Q: The target is a UrcA family protein from Burkholderiales: MKHFFLFCAGLVMTGTLLAPGAGHAQGMPGAGSYSLKTVEAIPIPRDEHLKLWREVALKQCTDARKRFNLAPDQCLQVIAAKADACSVKLAPETPEMVRTTAAAKDVGRKYLHCAVPYYFCKGVEVKSEVEVLAQCK

The starting antibody Fv, numbered sequentially along each chain, is: VH: EVQLQQSGAELVKPGASVKLSCTSSGFTYTSFVIQWVKQRPEEGLEWIGRITSFRGFIKYDPKFQGKATITVDTSSNTAYLQLNSLTSEDTALYYCTRFPYLFFGGHDYWGQGTLVTVSA VL: DIQMTQSPASLSASVGETVTITCRASGNGSSVVSWFQQKQGKSPQLLVYSTDELADGVPSRFSGSGSGTQYSLKINSLQPEDFGTYYCQHMSTQPSTFGGGTKLEIK

In silico complex, binder last:
Amino acid sequence: MKHFFLFCAGLVMTGTLLAPGAGHAQGMPGAGSYSLKTVEAIPIPRDEHLKLWREVALKQCTDARKRFNLAPDQCLQVIAAKADACSVKLAPETPEMVRTTAAAKDVGRKYLHCAVPYYFCKGVEVKSEVEVLAQCK
Amino acid sequence: EVQLQQSGAELVKPGASVKLSCTSSGFTYTSFVIQWVKQRPEEGLEWIGRITSFRGFIKYDPKFQGKATITVDTSSNTAYLQLNSLTSEDTALYYCTRFPYLFFGGHDYWGQGTLVTVSA
Amino acid sequence: DIQMTQSPASLSASVGETVTITCRASGNGSSVVSWFQQKQGKSPQLLVYSTDELADGVPSRFSGSGSGTQYSLKINSLQPEDFGTYYCQHMSTQPSTFGGGTKLEIK
């Protein structure tokens, strides 16, 4: 279950070597690594909450070559640009103050889905396993 | 190295004030909470209050309202606890502790404690 | 404010035994509870956060549970390094009070 809480783009389809949405095979520092229950005790403003998810998205670059077929610096540039756009897109859908675990989970799921790419083939982003099979050959 | 380094022991007279510091180093996250905790000799832990890195949101235990003032200087990664109008009841070990806002798997950090001794 | 009543205040047990420490919150709510271990002369260390999540590096013989007003820390198969004082702390929009502590001593 933990590798399905945060969408980390899966890898190429040599079976399920990197399960779709898992992030990486060696254990995901994903949903189990982040407790959102702090928002119940310490509500957080919209802009600060989106900054937290930006940081989480950028941490997906730890294994950039394997997960995305990107060099580490390319991964950071790509995800930072996506995250900046996603912050703008998600601000109207994010409560002014995030007070509940449910709201935090919803924002986080949408943010990571928006900001974290699926994969790259020859420098071109692909958005599904079907596209990987078609374009990475 | 991840560390919380607290300022040195204080010996002060009743009625004085003291300002304790807690400097963070080696942390990779930018959203966090600092808490201050009091422990008198042979006694339990007392929560004084907390401050967030974002917007400086503060919460105090009512027992410490007016006694304690918590501040944070994010540019120096230093949190402060000021104690006013000291009495013998304020003689204690004072800890700072820090945890990431997205608290998880989860490691908080504690300073080594600062002993404050209030003596005539 | 929420008060945390921790029990027992002290406990004697032998290596290999299983012990349970409890905290009761004075008010209802969806508070989360953390558990800390403090060895004599040392700073406290986190064992459990968010009521039932183990902190990094904490052995699986520790477990936390609870909801509402009742929370527990269970230590299976005590080891020599487990002796010390244990504290619960609630976290909510209220002041984050500690329980009174439980001294766990070797029998």

A: Every structure and binding outcome here comes from computation rather than experiment.

Q: Are heavy-chain Y101F and light-chain S92W together a predicted gain, a loss or neutral?

A: A large loss. Heavy-chain Y101, in CDR-H3, lies against the target's T38, V39, I42, I44 and L52 and hydrogen-bonds to T38 and the I42 backbone. Phenylalanine lacks its hydroxyl, while tryptophan adds bulk where light-chain S92 only grazes target A41. The variant has no reliable pose, and either substitution could be responsible.

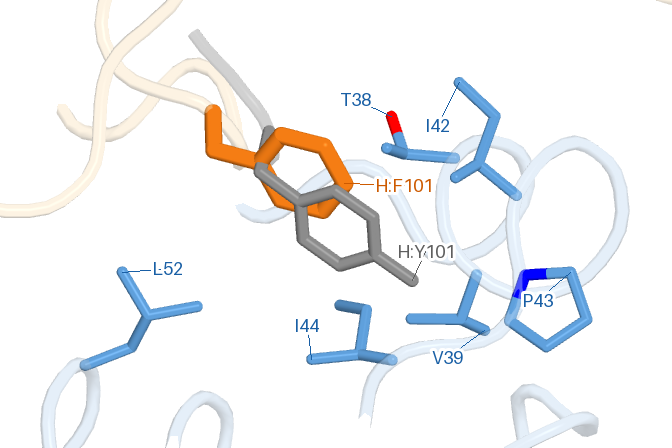
Heavy-chain Y101F by target T38, I42, I44 and L52, with the old side chain gray, the new orange and the target blue. These views use one predicted model apiece and draw its polar contacts as dashes; the description keeps to bonds found in a majority of the models.

Q: Would the modelled antibody bind better or worse after heavy-chain R55N and light-chain V32E?

A: Much worse, apparently. Heavy-chain R55, in CDR-H2, touches target P45 and forms a salt bridge with D47, which neutral asparagine cannot do. Light-chain V32 rests against target K37. Glutamate might seem to suit that lysine, but no dependable complex emerges.

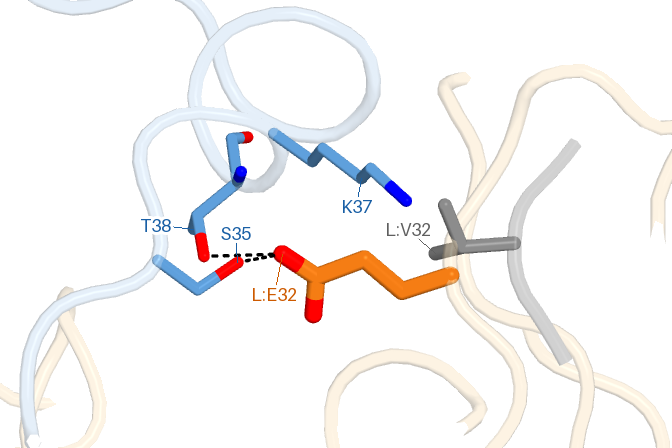
Light-chain V32E near target S35, K37 and T38.

Q: What happens to predicted binding with heavy-chain Y29L and light-chain S30G?

A: It deteriorates sharply. Heavy-chain Y29 only brushes target E55, as light-chain S30 does E40, so those contacts hardly explain why the variant cannot be placed with confidence. The substitutions might disturb the shapes of CDR-H1 and CDR-L1.

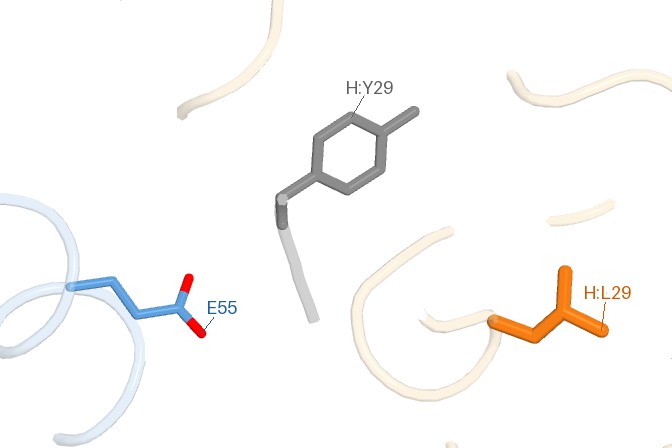
Heavy-chain Y29L near target E55, laid onto the earlier design's pose.

Q: Is the version with heavy-chain R50I and light-chain Y49L expected to bind better than the baseline?

A: No, far more poorly. Heavy-chain R50 lies against target I42, and light-chain framework residue Y49 against S35. Both replacements are shorter and nonpolar, and may fail to reach those partners, though no trustworthy pose shows this.

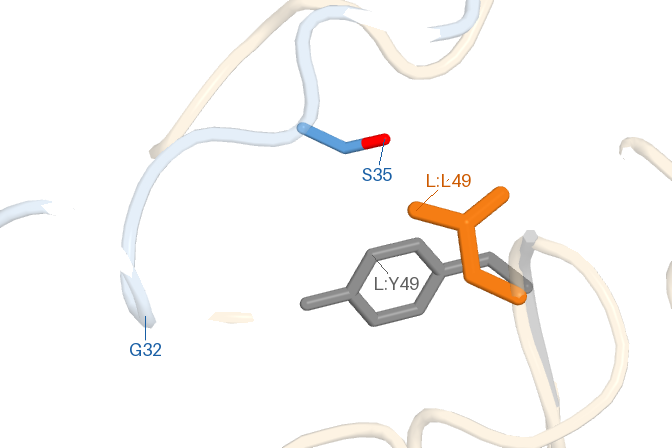
Light-chain Y49L near target G32 and S35, laid onto the earlier design's pose.

Q: In what direction, if any, would heavy-chain Y101M and F103L move computed binding?

A: Steeply downward, with no credible pose. Methionine gives up both the ring and the hydroxyl of the well-connected Y101. Heavy-chain F103 only skims target Y34, S35 and T38, so I suspect the tyrosine matters more.

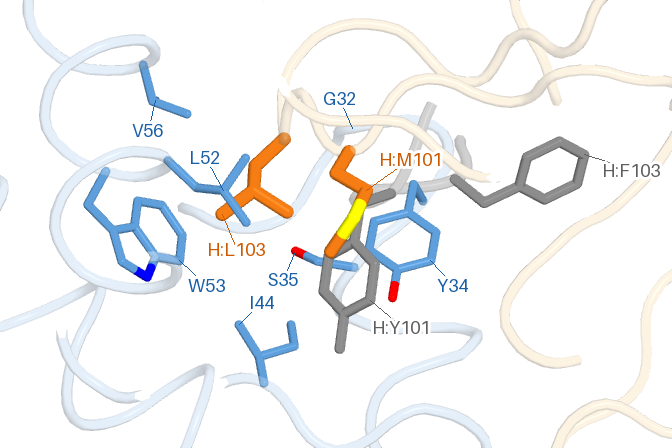
Heavy-chain Y101M and F103L among target Y34, S35, I44, L52 and W53.

Q: Are heavy-chain F104L and D108E predicted to improve on the baseline?

A: Yes, and this variant becomes the baseline. Both sit in CDR-H3. F104 rests on target Y34, whereas the smaller leucine only grazes S33 and Y34. Position 108 has no stable target contact as either acid. The contacts don't explain the gain, and neither substitution can be credited alone.

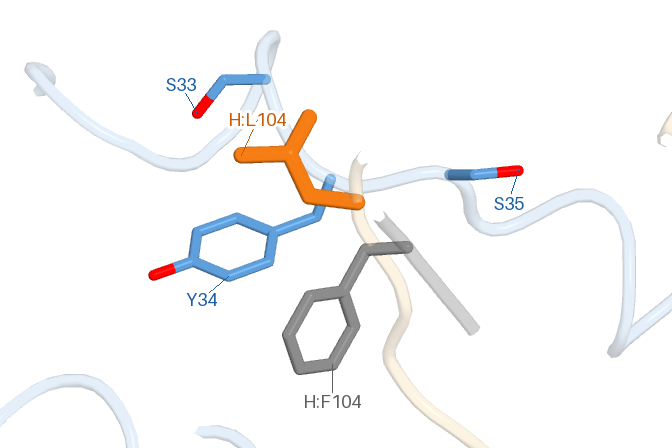
Heavy-chain F104L beside target S33, Y34 and S35.

Q: How would you label the prediction for heavy-chain R50D with Y101F?

A: A large loss, without a reliable pose. Aspartate shortens the side chain against target I42 and reverses its charge, while phenylalanine again removes the tyrosine hydroxyl. Every replacement at these positions so far fares badly, though always alongside another substitution.

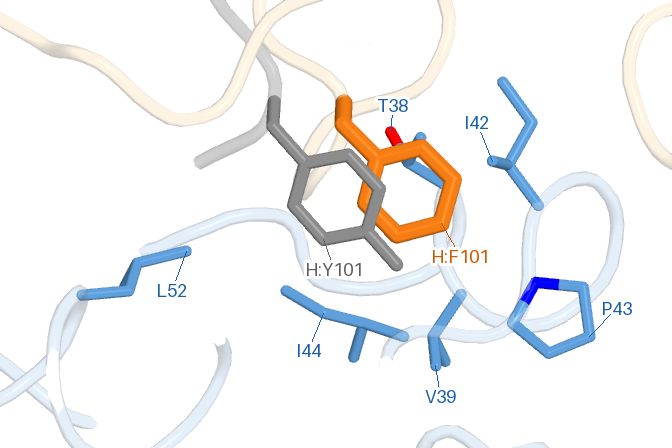
Heavy-chain Y101F by target T38, I42, I44 and L52, laid onto the earlier design's pose.

Q: Is binding expected to be better or worse after heavy-chain F57R and light-chain S92P?

A: Far worse. The ring of heavy-chain F57 meets target P45, a common favorable pairing that a flexible, charged arginine may not reproduce. Proline could also distort CDR-L3 where light-chain S92 brushes target A41. The placement is too uncertain to tell.

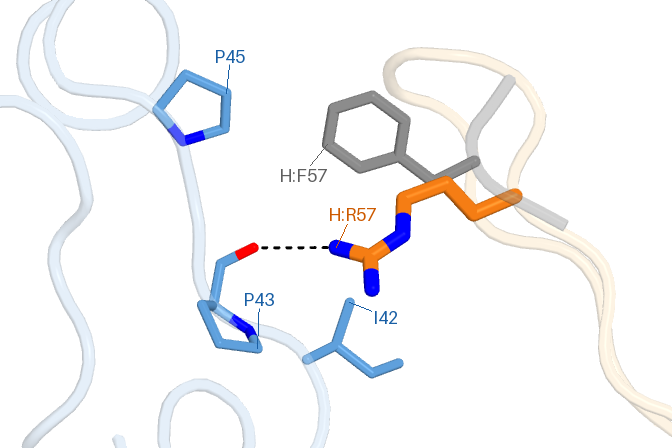
Heavy-chain F57R near target I42, P43 and P45.

Q: What happens when the antibody carries heavy-chain L102M and F103A?

A: Predicted binding improves, and both substitutions join the baseline. M102 touches the same target residues as leucine, Y34, L36, L52 and W53, and its flexibility may suit that hydrophobic patch. A103 gives up the ring's contact with target S35 but keeps the backbone-to-backbone hydrogen bond, suggesting the ring is dispensable. The gain comes despite heavy-chain Y101 losing its backbone hydrogen bond to target T38.

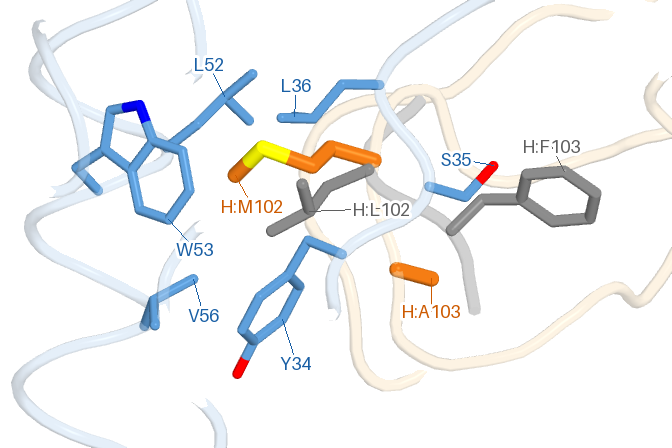
Heavy-chain L102M and F103A against target Y34, S35, L36, L52 and W53.

Q: Does the version with heavy-chain Y29M and light-chain V32M beat the baseline?

A: No, it is predicted to be a much poorer binder, with no convincing pose. Heavy-chain Y29 now lies against target K59, and light-chain V32 against K37. A ring and a compact branched side chain may support those lysines' hydrocarbon stems better than methionines do.

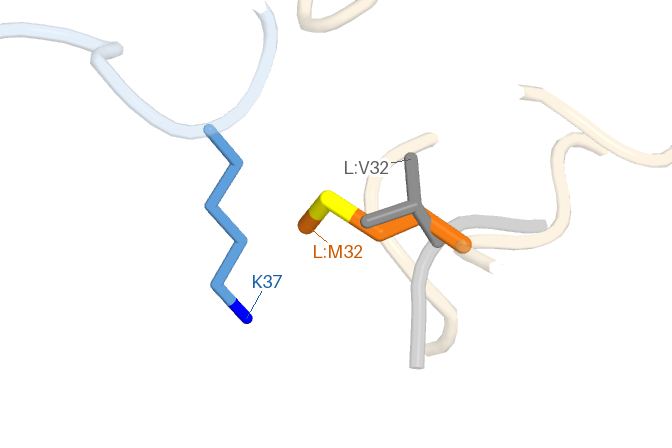
Light-chain V32M near target K37, laid onto the earlier design's pose.

Q: Which way would heavy-chain F54W and R55S move modelled binding?

A: Far downward. W54 keeps phenylalanine's contacts with target I44, P45 and E48 and adds I42. But S55 loses arginine's contact with P45 and its salt bridges to D47 and E48. Heavy-chain F57 also leaves P45, and Y29 leaves K59. New contacts, including a backbone hydrogen bond from light-chain T93 to target A41, apparently fail to compensate.

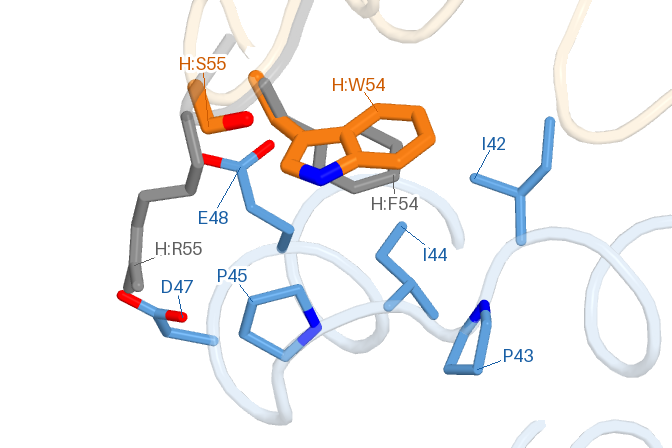
Heavy-chain F54W and R55S beside target I44, P45, D47 and E48.

Q: Are heavy-chain I34T and G106Y a predicted improvement?

A: No, roughly equal, so the baseline stays. Position 34 has no lasting target contact either way. Y106 reaches target Y34, which glycine does not, but heavy-chain Y29 loses K59, heavy-chain Y101 loses L52 and light-chain T93 loses A41. These changes may cancel out.

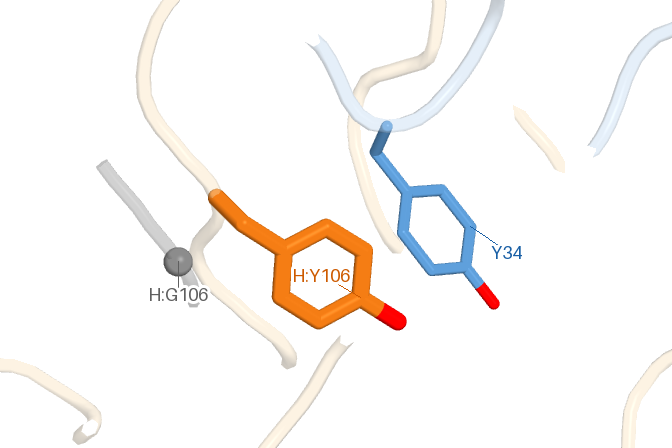
Heavy-chain G106Y by target Y34, with the old binder laid onto the new pose.

Q: Do heavy-chain F54W and light-chain T93V compute as a gain, a loss or neutral?

A: A large loss. W54 again adds target I42, while V93 keeps only a faint touch on A41. The pose shifts: heavy-chain S31 gains a hydrogen bond to target E48, but R55 loses its salt bridge there, R50 leaves I42 and Y29 leaves K59. Both steps with W54 fare badly, hinting that its larger ring displaces its neighbors.

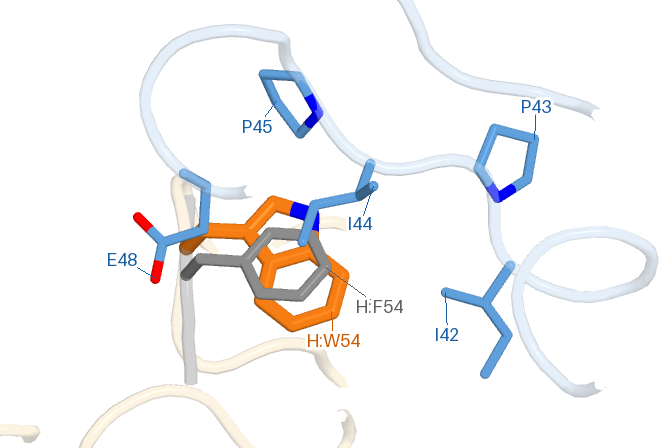
Heavy-chain F54W against target I42, I44, P45 and E48.

Q: Would binding be better or worse with light-chain E53D and T93V?

A: Worse, by the prediction. Position 53 makes no consistent target contact as either acid. Valine is about threonine's size but lacks its hydroxyl, and the contact with target A41 again fades. Light-chain M91 loses A41 too. Light-chain Q94 gains I42 and heavy-chain Y101 regains its backbone hydrogen bond to T38, but the looser fit around A41 may outweigh both.

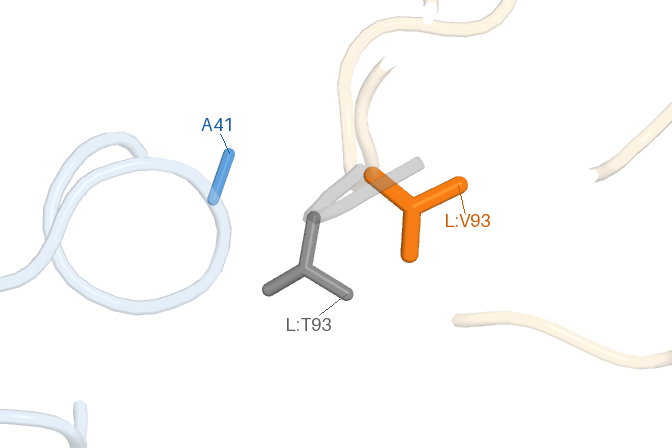
Light-chain T93V by target A41, with the old binder laid onto the new pose.

Q: Which design is best overall?

A: The one with heavy-chain L102M, F103A, F104L and D108E. It is predicted to bind far better than the start, with moderate confidence in its interface: VH: EVQLQQSGAELVKPGASVKLSCTSSGFTYTSFVIQWVKQRPEEGLEWIGRITSFRGFIKYDPKFQGKATITVDTSSNTAYLQLNSLTSEDTALYYCTRFPYMALGGHEYWGQGTLVTVSA VL: DIQMTQSPASLSASVGETVTITCRASGNGSSVVSWFQQKQGKSPQLLVYSTDELADGVPSRFSGSGSGTQYSLKINSLQPEDFGTYYCQHMSTQPSTFGGGTKLEIK

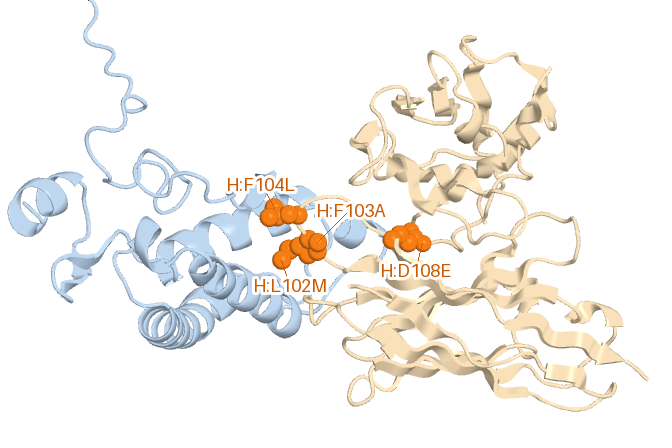
The final complex, with the target pale blue, the binder pale orange and side chains that differ from the start as orange spheres.

Q: What does this target want from a binder?

A: The predictions favor a heavy-chain tyrosine at 101, contacting target T38, I42, I44 and L52 and hydrogen-bonding to the I42 backbone. Beside it, they favor methionine at 102 in the Y34, L36, L52 and W53 patch, alanine at 103 with its backbone bonded to S35, and leucine at 104 against P29, S33 and Y34.

In CDR-H2, they favor phenylalanines at 54 and 57 around target P45, R55 for the acidic D47 and E48, and R50 against I42. Heavy-chain Y29 meets target K59 and T30 hydrogen-bonds to E55, while light-chain V32 meets K37, and light-chain M91 and T93 flank A41.

They argue against replacing heavy-chain Y101 or Y29, removing the charge at 55, enlarging 54, or changing light-chain V32, S92 or T93. Because the substitutions all come in pairs, each single-position preference remains an inference.